# Nanobody edits against a Bacteroidota pyrophosphokinase

The target is 2-amino-4-hydroxy-6-hydroxymethyldihydropteridine pyrophosphokinase from Bacteroidota.

Target sequence: MVSVYLLLGSNLGNRQMFLQQAADYISAQVRSIQTKSGVYETQSWGKTDLPDYLNQVLLIQTQLSAEDLLNNILAIELLLGRERLEKWGARTIDIDILFYGDEIINKPNLVVPHPELHNRRFTLEPLAEIAPNFVHPLLQTTINELKNDLQDKSDVKKIYF

Starting nanobody, numbered sequentially along the chain: EVQLLESGGGLVQPGGSLRLSCAASGFAVGDYLVYWVRQAPGKGPEWVSTITPKTGDGYYADSVKGRFTISRDNSKNTLYLQMNSLRAEDTAVYYCAKRTRNFRREYRDYRGQGTLVTVSS

All structures and binding changes here are computed predictions, not measurements.

## p.Thr50Glu and p.Tyr107Gln

Binder Thr50 in CDR2 rests against target Leu78, while Tyr107 in CDR3 hydrogen-bonds to target Glu77 and Arg91. The sequence containing both edits is predicted to bind more loosely than the start. It has no reliable pose, but a charge beside leucine and a shorter reach at 107 could each hurt.

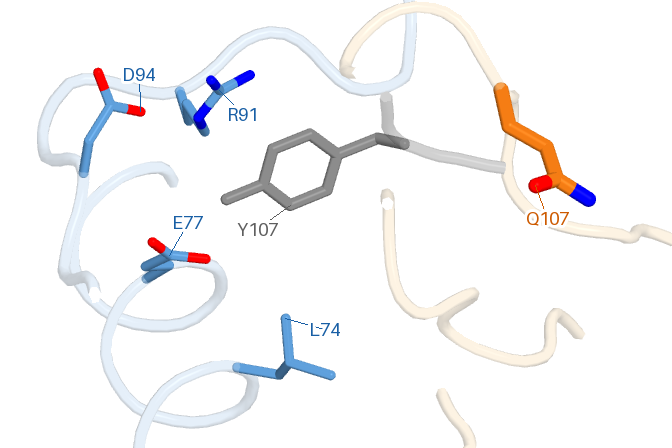
p.Tyr107Gln overlaid on the starting pose, with the old side chain gray, the new one orange, and target residues including Glu77 and Arg91 blue. Only one of the repeated predictions is pictured each time, with dashes for its possible hydrogen bonds; only those that persist from model to model count as bonds in the text.

## p.Phe103Tyr and p.Tyr107Glu

In CDR3, Phe103 touches target Val111 and Pro115, and Tyr107 bonds to target Glu77 and Arg91. This mutant is expected to show weaker binding than the running best. Its placement is uncertain, though repulsion between the new glutamate and target Glu77 is plausible.

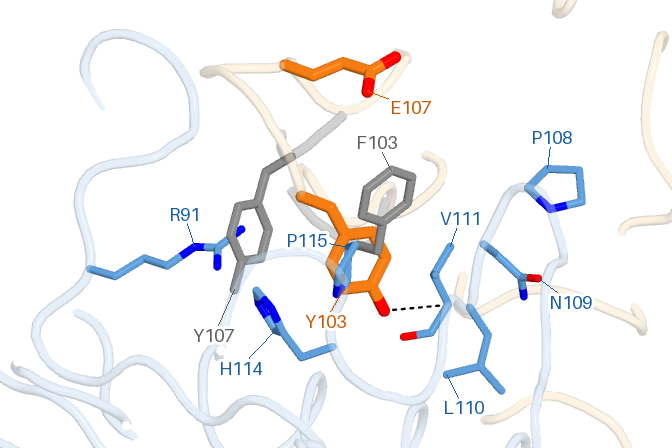
p.Phe103Tyr and p.Tyr107Glu with target Arg91, Val111 and Pro115.

## p.Tyr35Met and p.Pro53Thr

Binder Tyr35 in CDR1 contacts target Leu78 and Trp88, and Pro53 in CDR2 meets target Asn71. With both replaced, the result is a looser predicted binder than the running best. No dependable structure shows why; the aromatic surface or proline's rigidity may be missed.

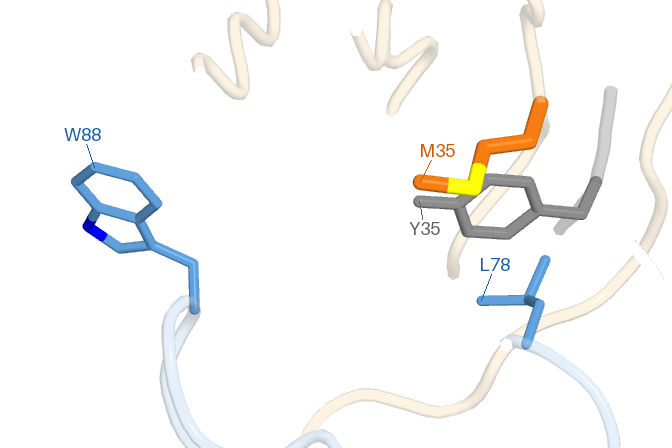
p.Tyr35Met with target Leu78 and Trp88.

## p.Thr52Phe and p.Phe103Tyr

Binder Thr52 in CDR2 only grazes target Ala75, while Phe103 lies against target Val111 and Pro115. This mutant is predicted to bind far better and becomes the running best.

Phe52 spreads across target Gln29, Ala75, Ile76 and Leu79, and nearby binder Thr55 and Asp57 gain hydrogen bonds to that glutamine. Tyr103 keeps the old packing and adds a backbone hydrogen bond to target Pro108. Covering a largely hydrophobic helical patch with a ring is a likely benefit, but neither edit is tested alone.

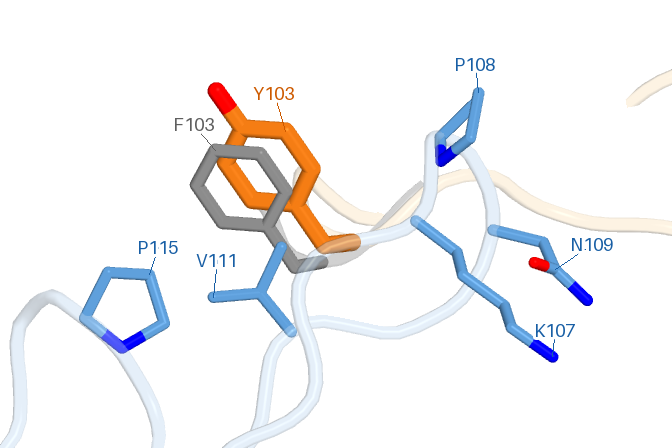
p.Phe103Tyr with target Pro108, Val111 and Pro115.

## p.Asp31Ser and p.Lys54Ser

Binder Asp31 in CDR1 bonds through its backbone to target Asn71 and sits near target Asp68, the salt-bridge partner of CDR2's Lys54. Against the running best, this mutant ranks higher for predicted binding, so both edits carry forward.

Ser31 keeps the backbone bond. Ser54 trades the salt bridge for contact with target Leu64 and hydrogen bonds to target Asn72 and the Gln29 backbone. Less repulsion between acids and a snug polar fit may both contribute.

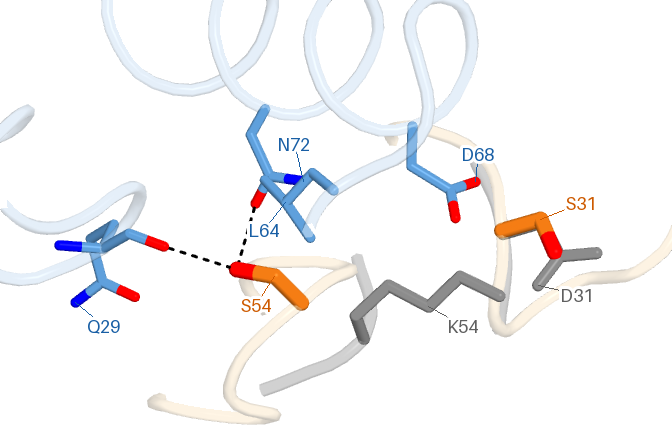
p.Lys54Ser and p.Asp31Ser with target Gln29, Leu64, Asp68 and Asn72.

## p.Leu33Ile and p.Tyr107Gly

Binder Leu33 in CDR1 nestles among target Leu74, Ala75 and Leu78, and Tyr107 bonds to target Glu77 and Arg91. The sequence containing these edits is predicted to bind far more loosely. Its contacts cannot be assigned confidently. Isoleucine's earlier branch may fit the helix poorly, and glycine leaves no side chain to replace tyrosine's bonds.

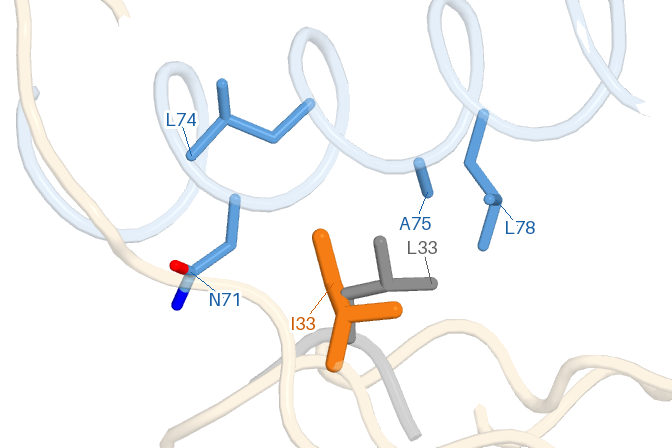
p.Leu33Ile with target Asn71, Leu74, Ala75 and Leu78.

## p.Val34Thr and p.Ser54Gly

Binder Val34 in CDR1 has no lasting target contact, whereas Ser54 engages target Gln29, Leu64 and Asn72. This mutant is expected to show weaker binding than the running best. Neither new residue holds on to the target. Losing serine's contacts is a likely cause, though Thr34 could also disturb the nanobody's own packing.

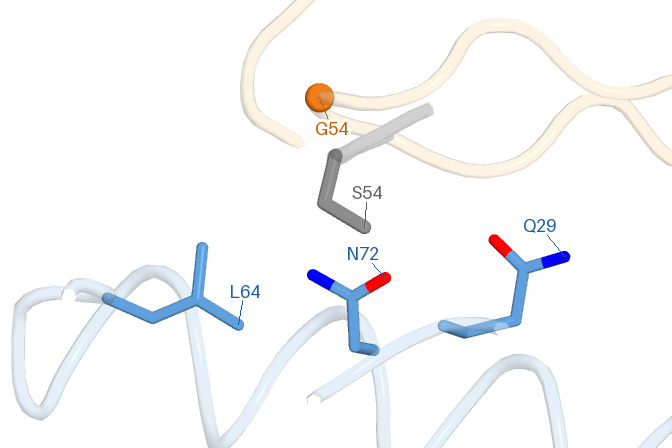
p.Ser54Gly with target Gln29, Leu64 and Asn72.

## p.Asp57Gln and p.Arg101Met

Binder Asp57 in CDR2 hydrogen-bonds to target Gln29. Arg101 in CDR3 forms salt bridges with target Glu77 and Asp96, bonds to the Ile95 backbone and touches Leu74. The resulting mutant is about as tight a predicted binder as the running best, which stays.

Gln57 retains the hydrogen bond, and Met101 keeps only the Leu74 contact. Binder Arg105 gains contacts with target Arg91 and Asp96, perhaps offsetting the lost salt bridges.

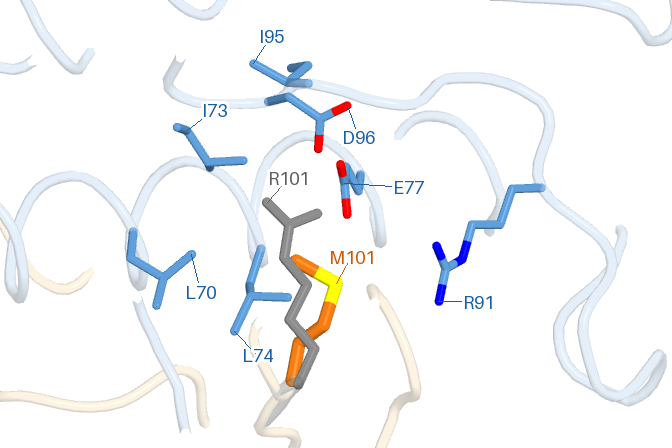
p.Arg101Met with target Leu74, Glu77, Ile95 and Asp96.

## p.Thr55His and p.Arg101Tyr

Binder Thr55 in CDR2 bonds to target Gln29, and Arg101 pairs with target Glu77 and Asp96. This mutant binds far worse, according to the prediction.

His55 still touches Gln29 but bonds to target Arg31 instead. Tyr101 keeps only target Leu74, and binder Arg105 loses its salt bridge to target Asp94. Since methionine seems tolerated at 101, the rigid ring or the histidine edit may matter more than the lost charge.

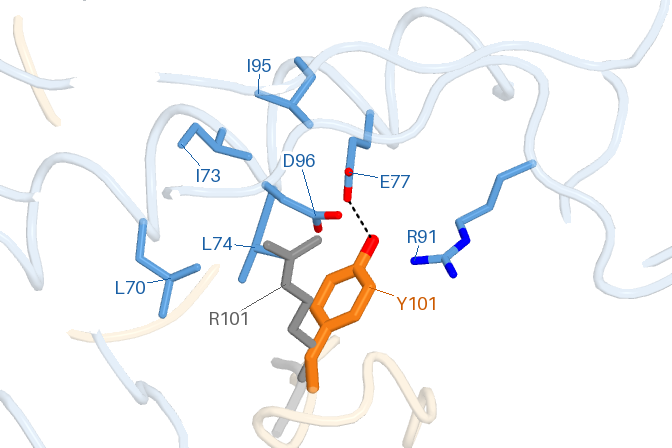
p.Arg101Tyr with target Leu74, Glu77 and Asp96.

## p.Tyr59Trp and p.Asp109Gly

Binder Tyr59 in CDR2 contacts target Tyr25 and Leu79 and hydrogen-bonds to Gln29. Asp109 in CDR3 touches target Trp88. Compared with the running best, this mutant ranks far lower for predicted binding.

Trp59 retains only Tyr25, Gly109 lets go, and binder Pro53 and Ser54 lose contacts with target Asn72. The larger ring may unseat CDR2, while glycine may loosen CDR3.

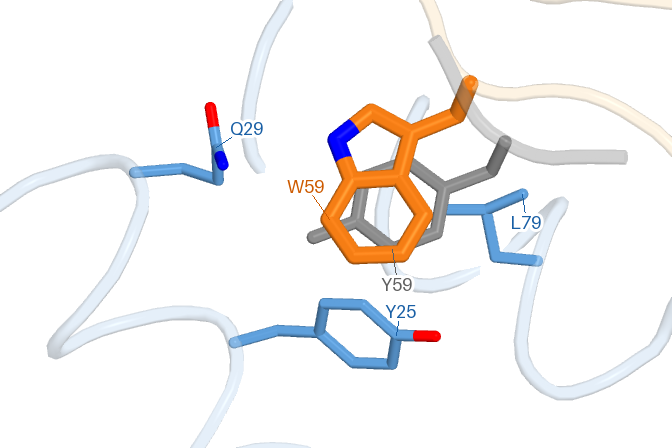
p.Tyr59Trp with target Tyr25, Gln29 and Leu79.

## p.Arg101Tyr and p.Asp109Phe

Binder Arg101 reaches target Glu77 and Asp96, while Asp109 leans on target Trp88. The sequence containing both aromatics is predicted to bind far more loosely. Tyr101 touches target Leu70 and Leu74 without arginine's polar bonds, and Phe109 finds no stable partner. Tyrosine again seems ill-suited to this partly acidic site, although it is never tested alone.

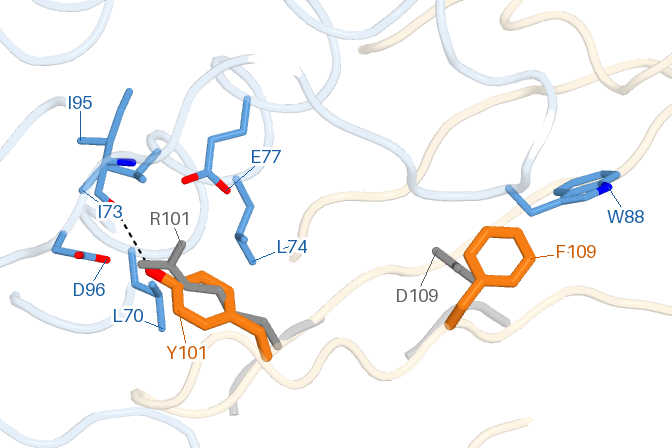
p.Arg101Tyr and p.Asp109Phe with target Leu70, Leu74, Glu77, Trp88 and Asp96.

## p.Ser31Arg and p.Tyr103Val

Binder Ser31 makes a backbone bond to target Asn71, and Tyr103 contacts target Pro108, Val111 and Pro115. This mutant is expected to show stronger binding and becomes the running best.

Binder Arg31 keeps the backbone bond and adds a salt bridge to target Asp68. Val103 settles against target Asn109, Leu110 and Val111. Charge pairing and a compact fit along that loop and strand could each help.

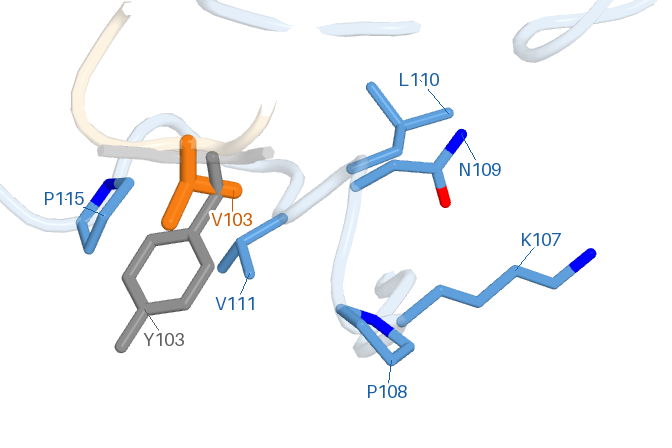
p.Tyr103Val with target Asn109, Leu110, Val111 and Pro115.

## p.Thr55Asn and p.Val103Tyr

Binder Thr55 bonds to target Gln29, and Val103 lines target Asn109 through Val111. With both edited, the result is a looser predicted binder than the running best.

Tyr103 returns to target Val111 and Pro115. Asn55 merely brushes target Ala28 and Gln29, and binder Asp57 and Tyr59 lose their bonds to that glutamine. Either the disrupted network or the altered packing could be responsible.

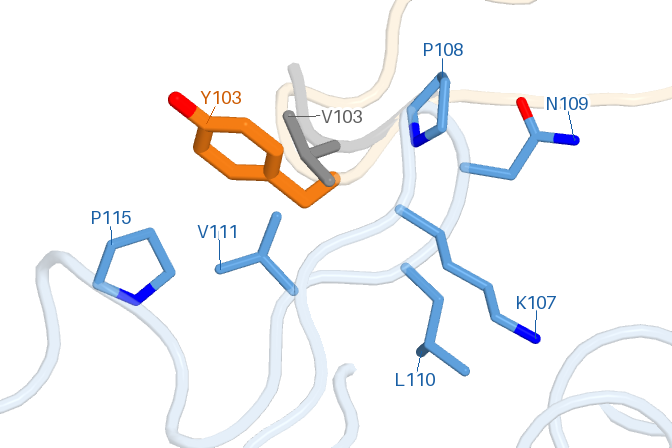
p.Val103Tyr with target Asn109, Leu110, Val111 and Pro115.

## p.Thr55Asn and p.Asp57Val

Binder Thr55 and Asp57 both touch and hydrogen-bond to target Gln29. This mutant is predicted to bind worse. Asn55 again makes only glancing contact, Val57 disengages, and binder Tyr59 loses its Gln29 bond. The glutamine's amide seems to need well-placed polar partners, a role valine's side chain cannot fill.

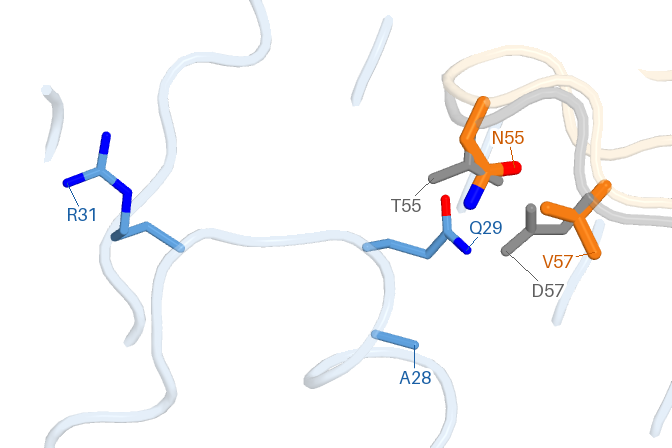
p.Thr55Asn and p.Asp57Val with target Ala28, Gln29 and Arg31.

## p.Tyr32Phe and p.Tyr107Arg

Binder Tyr32 in CDR1 rests on target Asn71, and Tyr107 links target Glu77 and Arg91. Against the running best, this mutant ranks lower for predicted binding. Phe32 preserves its contact, while Arg107 makes no persistent one. That points tentatively to position 107, where target Arg91 may repel another positive charge.

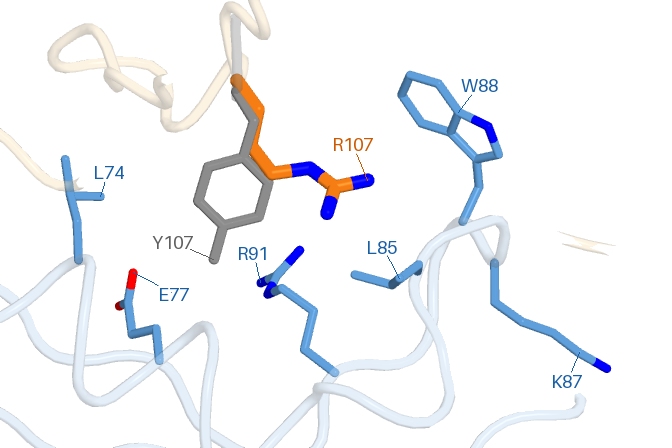
p.Tyr107Arg with target Glu77, Trp88 and Arg91.

## p.Arg31Gly and p.Tyr35His

Binder Arg31 pairs with target Asp68, and Tyr35 touches target Leu78. The sequence containing these edits is predicted to bind more loosely. Gly31 keeps the backbone bond to target Asn71 but loses the salt bridge, and His35 still meets Leu78. The missing charge and a smaller, more polar ring may share the cost.

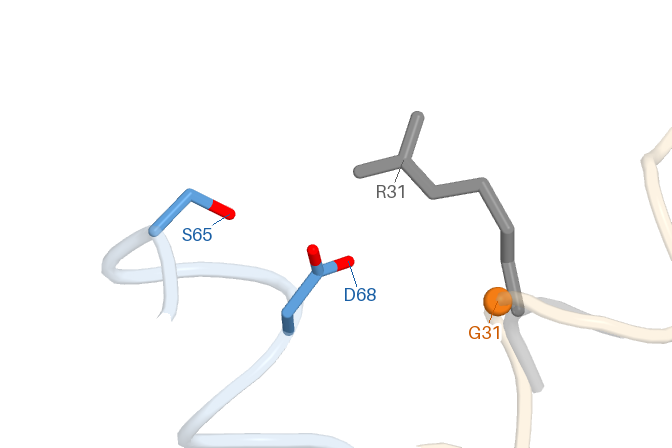
p.Arg31Gly with target Ser65 and Asp68.

## What the target wants

The overall best is the p.Ser31Arg and p.Tyr103Val mutant. It differs from the start by p.Asp31Arg, p.Thr52Phe, p.Lys54Ser and p.Phe103Val, and is predicted to bind far better, with a confidently modelled interface.

Final sequence: EVQLLESGGGLVQPGGSLRLSCAASGFAVGRYLVYWVRQAPGKGPEWVSTIFPSTGDGYYADSVKGRFTISRDNSKNTLYLQMNSLRAEDTAVYYCAKRTRNVRREYRDYRGQGTLVTVSS

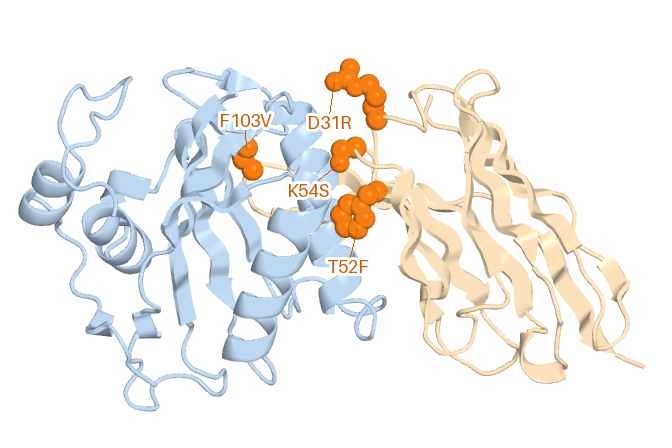
The final complex, with the target pale blue, the binder pale orange and side chains that differ from the start as orange spheres.

The predictions favor hydrophobic cover for the target helix from Leu74 to Leu79, supplied by binder Leu33, Tyr35, Phe52 and Tyr59. Around target Gln29 they favor small hydroxyl residues at binder positions 54 and 55, plus a hydrogen-bonding residue at 57. A positive charge at binder 31 suits target Asp68, and compact valine suits binder 103.

Binder Arg101, Arg105 and Tyr107 serve the charged patch around target Glu77, Asp94 and Asp96, although flexible methionine appears acceptable at 101.

On the binder, the predictions discourage replacing Tyr107, or introducing tyrosine at 101, tryptophan at 59, asparagine at 55 or glycine at 31 or 54. Because every mutant pairs two edits, these single-position preferences remain inferences.